Target, a putative group V salivary lipocalin from Rhipicephalus ticks (possibly one domain of it): MFHKRVQSHGLILLFAISLYVGSRGSNLETNHISDATQSNAQMSDISGNSVSLQGSNFDGTLDLREVLNTSEDYWVYYQTYSNKYEMYINETNMTIFTTCIRHHKLELTEDEYNFTLYESLNGIKAEENCTGKFINFTLTAGTNKPPKAMQVYPGSEKRPEYMATLEYTDPDSHNCNVYSISYLVTDLANDTGTCEMHIKDSYVHRGPTNSCLTYYNTNCKGKKYQPYIPECNNTDQRDRNSL

Starting nanobody: QVQLVESGGGPVEAGGSLRLSCAASGRTGRMRIDAWFRQAPGKEREFLSVLFVLIDRTSIADSVKGRFTMSRDPAKITVYLQMNGLKPEDTAVYYCAAKLIRRFQRKPPPDQLNDWGQGTQVTVSS

Structure prediction before any mutation:
């Protein structure tokens, strides 16, 4: 059972940098602060439906372990970076399209998320076991928040390749989720605005929920690539026995 | 990181055949490019062949085309270089090399290979 913690008004400024303080991200930036609650207008879905200001998406208490605690696979539905990769070695060139990307849980503990990444490379199935190590934060003395991020170690690598940070989850169901991705293998700055939308296998045929899509479109900069394609419904792409 | 170990070199008579093996370990389950090179004494390293492991696409240098063939085992851990019709000028240390392709690359990777084996000697007598 996770305790929701409503952060004081001082943390609104920090969160606004990451979320959408479109009136100049100051903590007391003005008309997006309505007393003790977050502005509904900044988090409304495209249809204008209001979103609760008390949920974990808005009070800094997102819990990645809660989202990952499922036997269902998560499909990467949208991403902001190309799923086309061109390779060139000694005058040999080829193009790879990566599709049908899904995460399959192997084990979830307090500190780690072990999973298999499945994907299709030009229609050829590939898989790799990965370890996510949760990142623990302490915001105040003696107070810990649940982790919302993990560093991912693919295969046998001793260094993490990327950090995935949970930015949005559908309340209760966790059917649709948005992550920001930070690359850790270069010395240069992370690619700001890199996002992935993950949808549970049982829900993916319906596409993103309205609020999840609104969050993604508002907060994720870049093009909208969709590695989830009709071929992903093929039995071969969903069949774990193809391991 | 992919670790590579070559084997199968040794002495052979001209006109003979050898099959070199390159065993990969470490992170081998992602998109990997494997290649064979050779280096004769006093010469620069020469490209021989490349294999895109998961999609089974190969390319062979013109200098050895028709005599050398690159392949892999079904588990995609070991790659091979089959060398037929060997000549004394094929005498060299043969190296396998690999590049691991990262999932999140936004630009084409450099065309240099990052992981190299220790090499295996091939000596072709006349």

The site lay mostly on the target's strands. It combined a hydrophobic patch (Met87, Ile89, Met94, Ile96, Leu121, Ile124), several tyrosines (Tyr81, Tyr85, Tyr162, Tyr183) and acidic residues (Glu119, Glu128, Glu157, Glu161, Glu196). All structures and binding effects here were computed, not measured. Both chains are numbered sequentially, without an antibody scheme, and edited residues always belong to the binder.

The first candidate changed Arg57 to Glu and Arg106 to Thr, and came out ahead of the start in the prediction. In CDR2, Glu57 lay against target Met94 as the arginine had. In CDR3, Thr106 traded a salt bridge to target Asp191 and contact with Tyr183 for contact with Tyr81. That bridge was evidently dispensable, though neither edit could be credited alone. Both were carried forward.

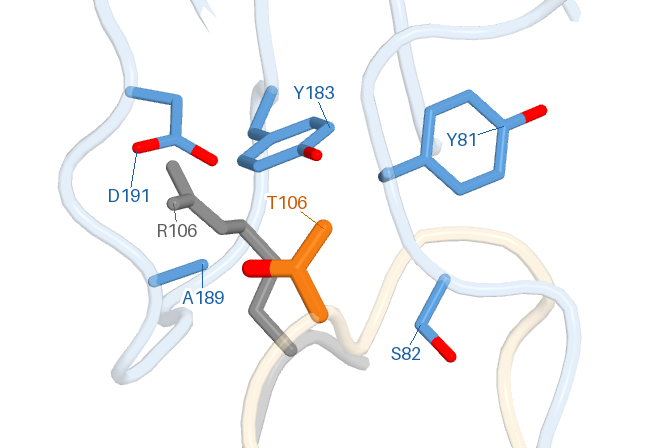
Arg106 to Thr near target Tyr81, Tyr183 and Asp191, with the old side chain gray, the new one orange and target residues blue. Throughout, dashed lines are the polar contacts of just the one model drawn; the discussion ignores those that don't recur across predictions.

With Arg103 to Pro and Phe104 to Gly, predicted binding was weaker than for the best design so far. Arg103 had formed a salt bridge with target Glu196 and a hydrogen bond with Tyr162, while Phe104 nestled among Tyr81, Tyr162, Ile181 and Tyr183. Their replacements only grazed the surface and the binder moved, probably because this part of CDR3 had lost its grip.

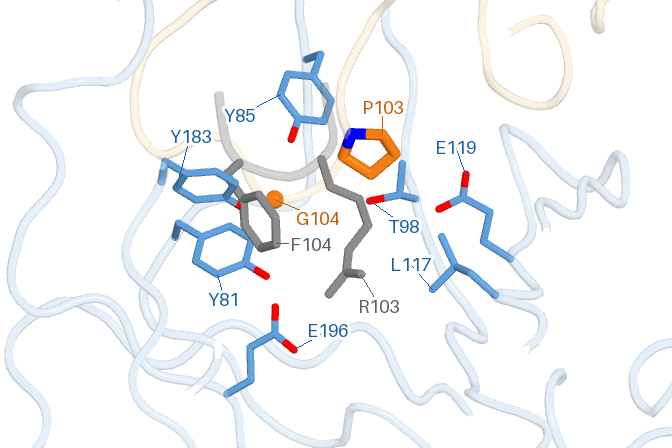
Arg103 to Pro and Phe104 to Gly near target Tyr81, Tyr183 and Glu196.

Pro108 to Ala was predicted to strengthen binding and was kept. The proline had only brushed target Glu86, and the alanine made no lasting contact. The benefit may have come from freeing the CDR3 backbone, since nearby Gln105 gained a main-chain hydrogen bond with target Ala189.

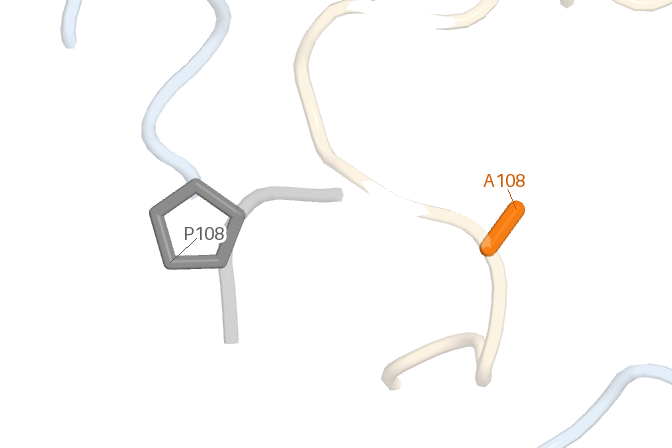
Pro108 to Ala, with the old binder overlaid on the new pose and no target residue close enough to draw.

Predicted affinity fell when Ile101 to Lys was combined with Arg103 to Tyr. Lys101 still touched target Tyr85. Tyr103 kept contact with target Leu117 but replaced the Glu196 salt bridge with a hydrogen bond, and the binder settled differently. Either edit could have been responsible.

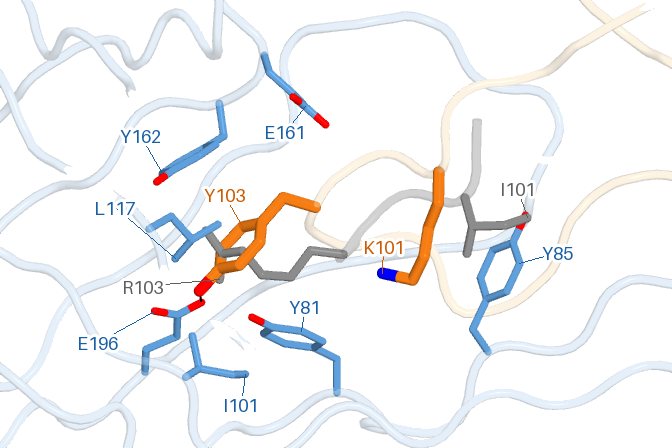
Ile101 to Lys and Arg103 to Tyr near target Tyr85, Leu117 and Glu196.

Ile101 to Lys by itself also came out behind in the prediction. Contact with target Tyr85 survived, but the binder shifted and its Arg103 lost a hydrogen bond to Tyr81. A charged side chain probably suited this aromatic and hydrophobic spot less well than isoleucine.

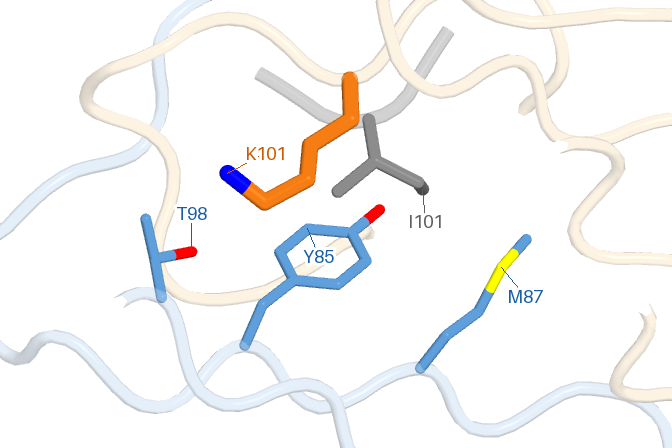
Ile101 to Lys beside target Tyr85, Met87 and Thr98.

Together, Arg27 to Lys, Gly29 to Gln and Asp111 to Glu were predicted to weaken binding greatly. In CDR1, Arg27 had bridged to target Glu128 and Glu161 and lain against Pro154 and Glu157, whereas lysine rested only on Ser156. Positions 29 and 111 stayed peripheral. The likeliest cause was losing arginine's broad charged head, which can engage several acids at once.

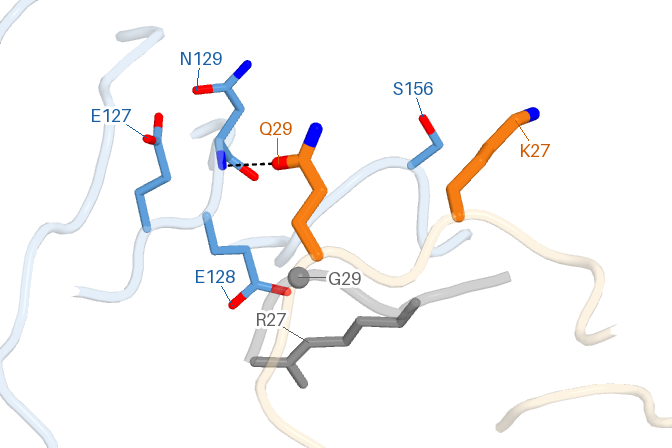
Arg27 to Lys and Gly29 to Gln near target Glu127, Glu128 and Ser156.

The next candidate, Ile33 to Leu, Arg102 to Phe and Pro110 to Phe, was predicted to impair binding. Leu33 touched target Ile89 in place of Met87, which Phe110 now met. Phe102 lay against target Glu161 but could not reproduce arginine's salt bridges to it and Asp187, a plausible part of the cost.

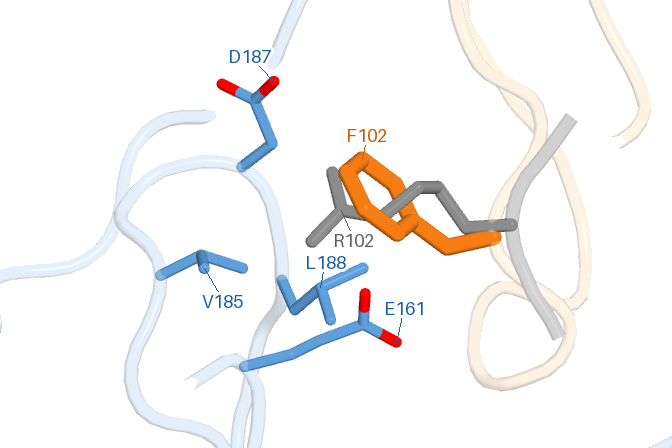
Arg102 to Phe near target Glu161, Val185 and Asp187.

Predicted affinity fell sharply with Arg30 to Ser, Met31 to Leu and Leu54 to Ile. Serine gave up the salt bridge to target Glu119, and Leu31 kept Leu121 but lost Ile96. Ile54 gained firmer contact with target Leu121 and Ile124 as the binder moved, apparently too little to offset the losses in CDR1.

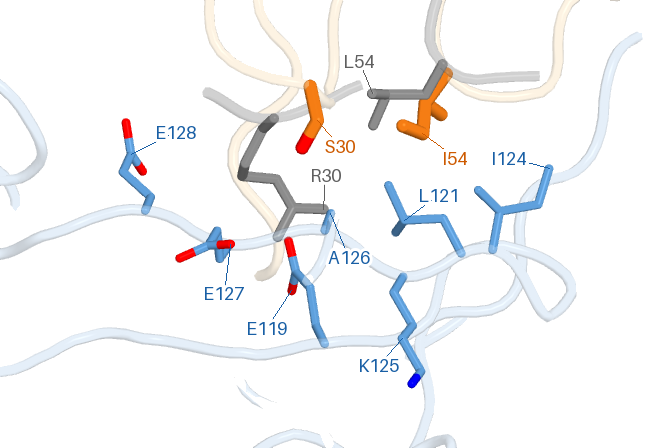
Arg30 to Ser and Leu54 to Ile near target Glu119, Leu121 and Ile124.

Arg103 to Tyr with Pro110 to Leu left predicted binding about unchanged, so neither was adopted here. In a shifted arrangement, Tyr103 gave up the bonds to target Tyr81, Tyr162 and Glu196. It lay against Leu117 and Pro154 and hydrogen-bonded to Glu128, with a backbone hydrogen bond to Glu161. Leu110 stayed marginal. It looked like an even exchange of contacts.

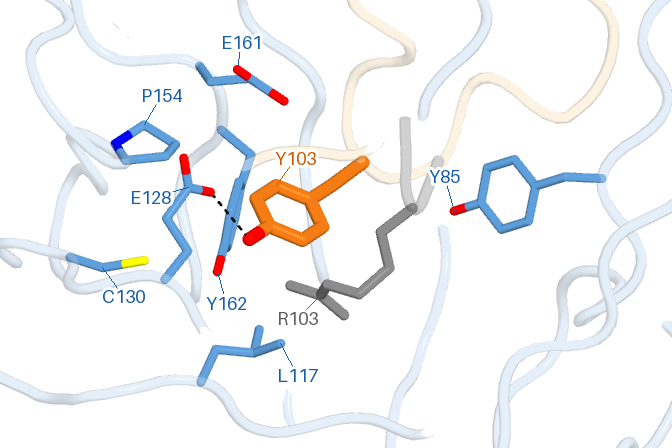
Arg103 to Tyr among target Leu117, Glu128, Pro154 and Glu161.

Pairing Ile33 to Ala with Arg103 to Tyr made predicted binding much weaker. Ala33 still reached target Met87 and also met Ile89, but the binder was repositioned and Tyr103 merely skimmed Tyr85. Since the tyrosine had just been tolerated, shrinking residue 33 may have unsettled the fit.

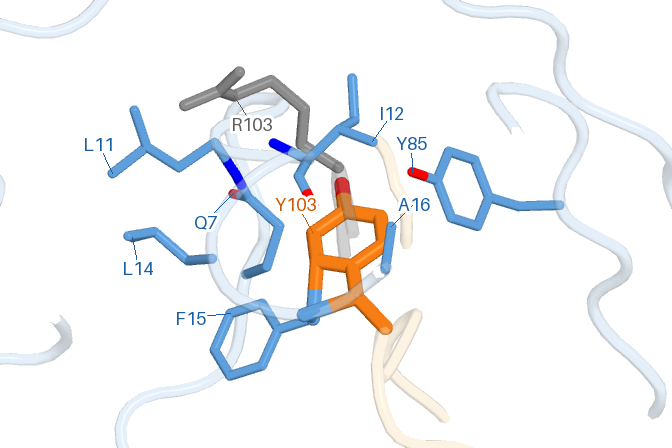
Arg103 to Tyr near target Leu11, Phe15 and Tyr85, with the old binder overlaid on the new pose.

Gly29 to Ala, Arg103 to Tyr and Pro109 to Thr came out ahead in the prediction, and all three were carried forward. The binder shifted, and Tyr103 again lay against target Leu117 and Pro154, bonding to Glu128 and Glu161. Ala29 added contact with Glu128, while Thr109 only brushed Tyr88. The tyrosine had brought no gain with other partners, so the improvement probably depended on the combination.

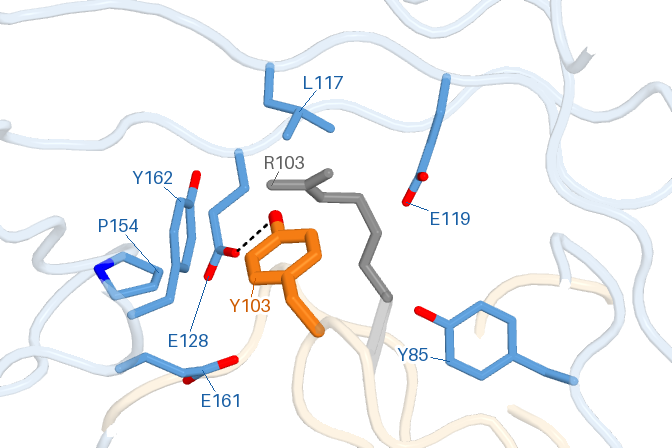
Arg103 to Tyr near target Tyr85, Leu117, Glu128 and Pro154.

Against this new best design so far, Phe52 to Leu with Arg102 to Tyr was predicted to impair binding severely. Leu52 kept target Met94 but exchanged Met87 for Ile96. Tyr102 retained Glu161 and Val185 and added Leu188. The damage may have been partly indirect: the binder moved, and its Arg27 lost the Glu128 salt bridge and approached the like-charged target Arg159.

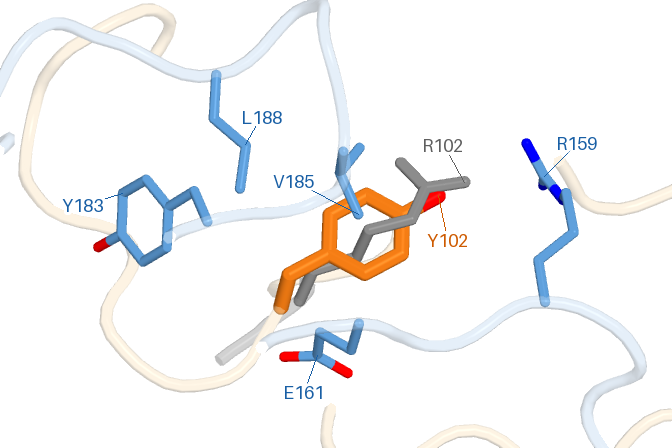
Arg102 to Tyr near target Arg159, Glu161, Val185 and Leu188.

Ile101 to Lys with Arg102 to Tyr fell far behind in the prediction. The original residues had contacted target Tyr85 and Met87, and Glu161 and Val185, respectively. The variant could not be placed reliably, so no new contacts could explain the result, although it agreed with the earlier cost of Lys101.

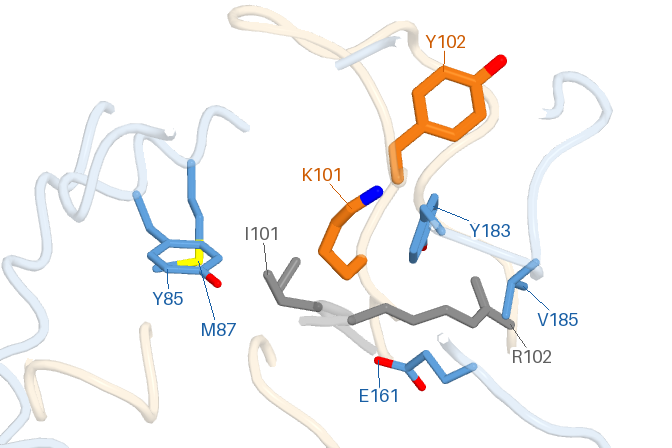
Ile101 to Lys and Arg102 to Tyr near target Tyr85, Met87 and Glu161, with the variant overlaid on the earlier design's pose.

Phe104 to Tyr and Lys107 to Arg lowered predicted affinity greatly. Tyr104 kept target Tyr183 but left Tyr81, Tyr162 and Ile181 for Thr186 and Leu188. Arg107 gained contact with target Tyr88, and the binder moved. The added hydroxyl may not have fitted the phenylalanine's pocket, though the edits were not tested separately.

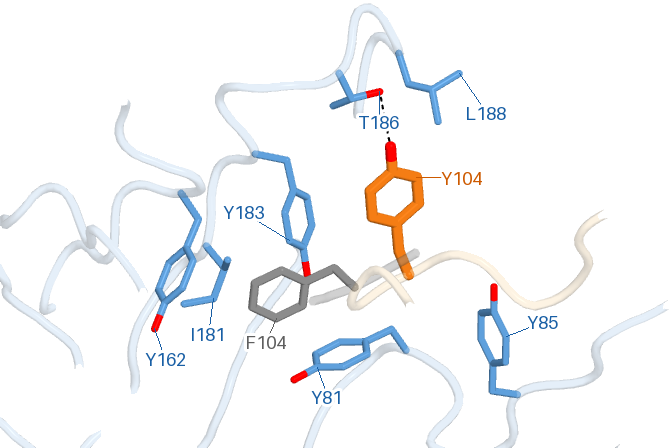
Phe104 to Tyr near target Tyr81, Tyr162, Ile181 and Tyr183.

Tyr103 to Ala alone was predicted to weaken binding greatly. Contacts with target Leu117 and Pro154 and hydrogen bonds to Glu128 and Glu161 disappeared, and the binder's Ala29 and Met31 lost contacts as it shifted. A large side chain here seemed to support CDR1's fit as well as its own.

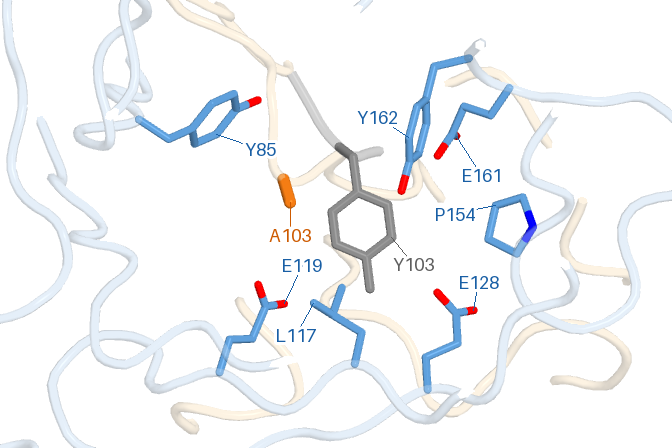
Tyr103 to Ala near target Leu117, Glu128, Pro154 and Glu161.

The best design overall carried Gly29 to Ala, Arg57 to Glu, Arg103 to Tyr, Arg106 to Thr, Pro108 to Ala and Pro109 to Thr. It came out far ahead of the start in the prediction, with a confidently modelled interface in which Thr106 and Ala108 made main-chain hydrogen bonds to the target strand around Glu86.

Its sequence: QVQLVESGGGPVEAGGSLRLSCAASGRTARMRIDAWFRQAPGKEREFLSVLFVLIDETSIADSVKGRFTMSRDPAKITVYLQMNGLKPEDTAVYYCAAKLIRYFQTKATPDQLNDWGQGTQVTVSS

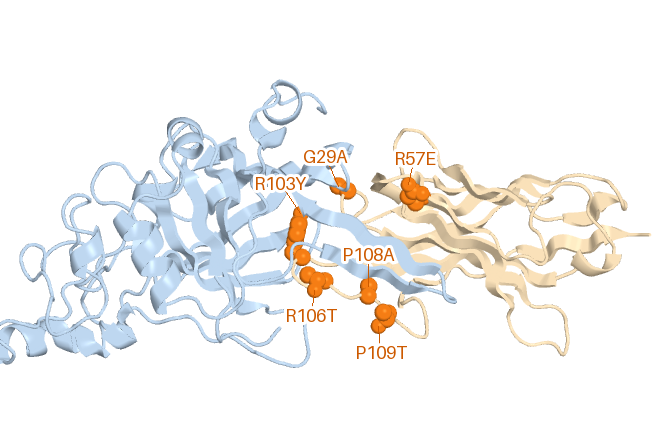
The whole final complex, with the target pale blue, the binder pale orange and side chains that differ from the start as orange spheres.

For this target, the predictions favored arginines at binder positions 27 and 30, facing the glutamates, and hydrophobic side chains at 31, 33, 52, 55 and 101, covering the patch around Met87, Met94 and Leu121. In CDR3 they favored Arg102 beside target Glu161, a large hydrogen-bonding residue at 103 (Tyr or Arg, depending on context), Phe104 in the tyrosine-lined pocket, and alanine over proline at 108. The clearest things to avoid were lysine at 101 and alanine at 103. Replacing Arg27, Arg30 or Phe104, or putting an aromatic residue at 102, also looked unfavorable, but that evidence came only from combined edits.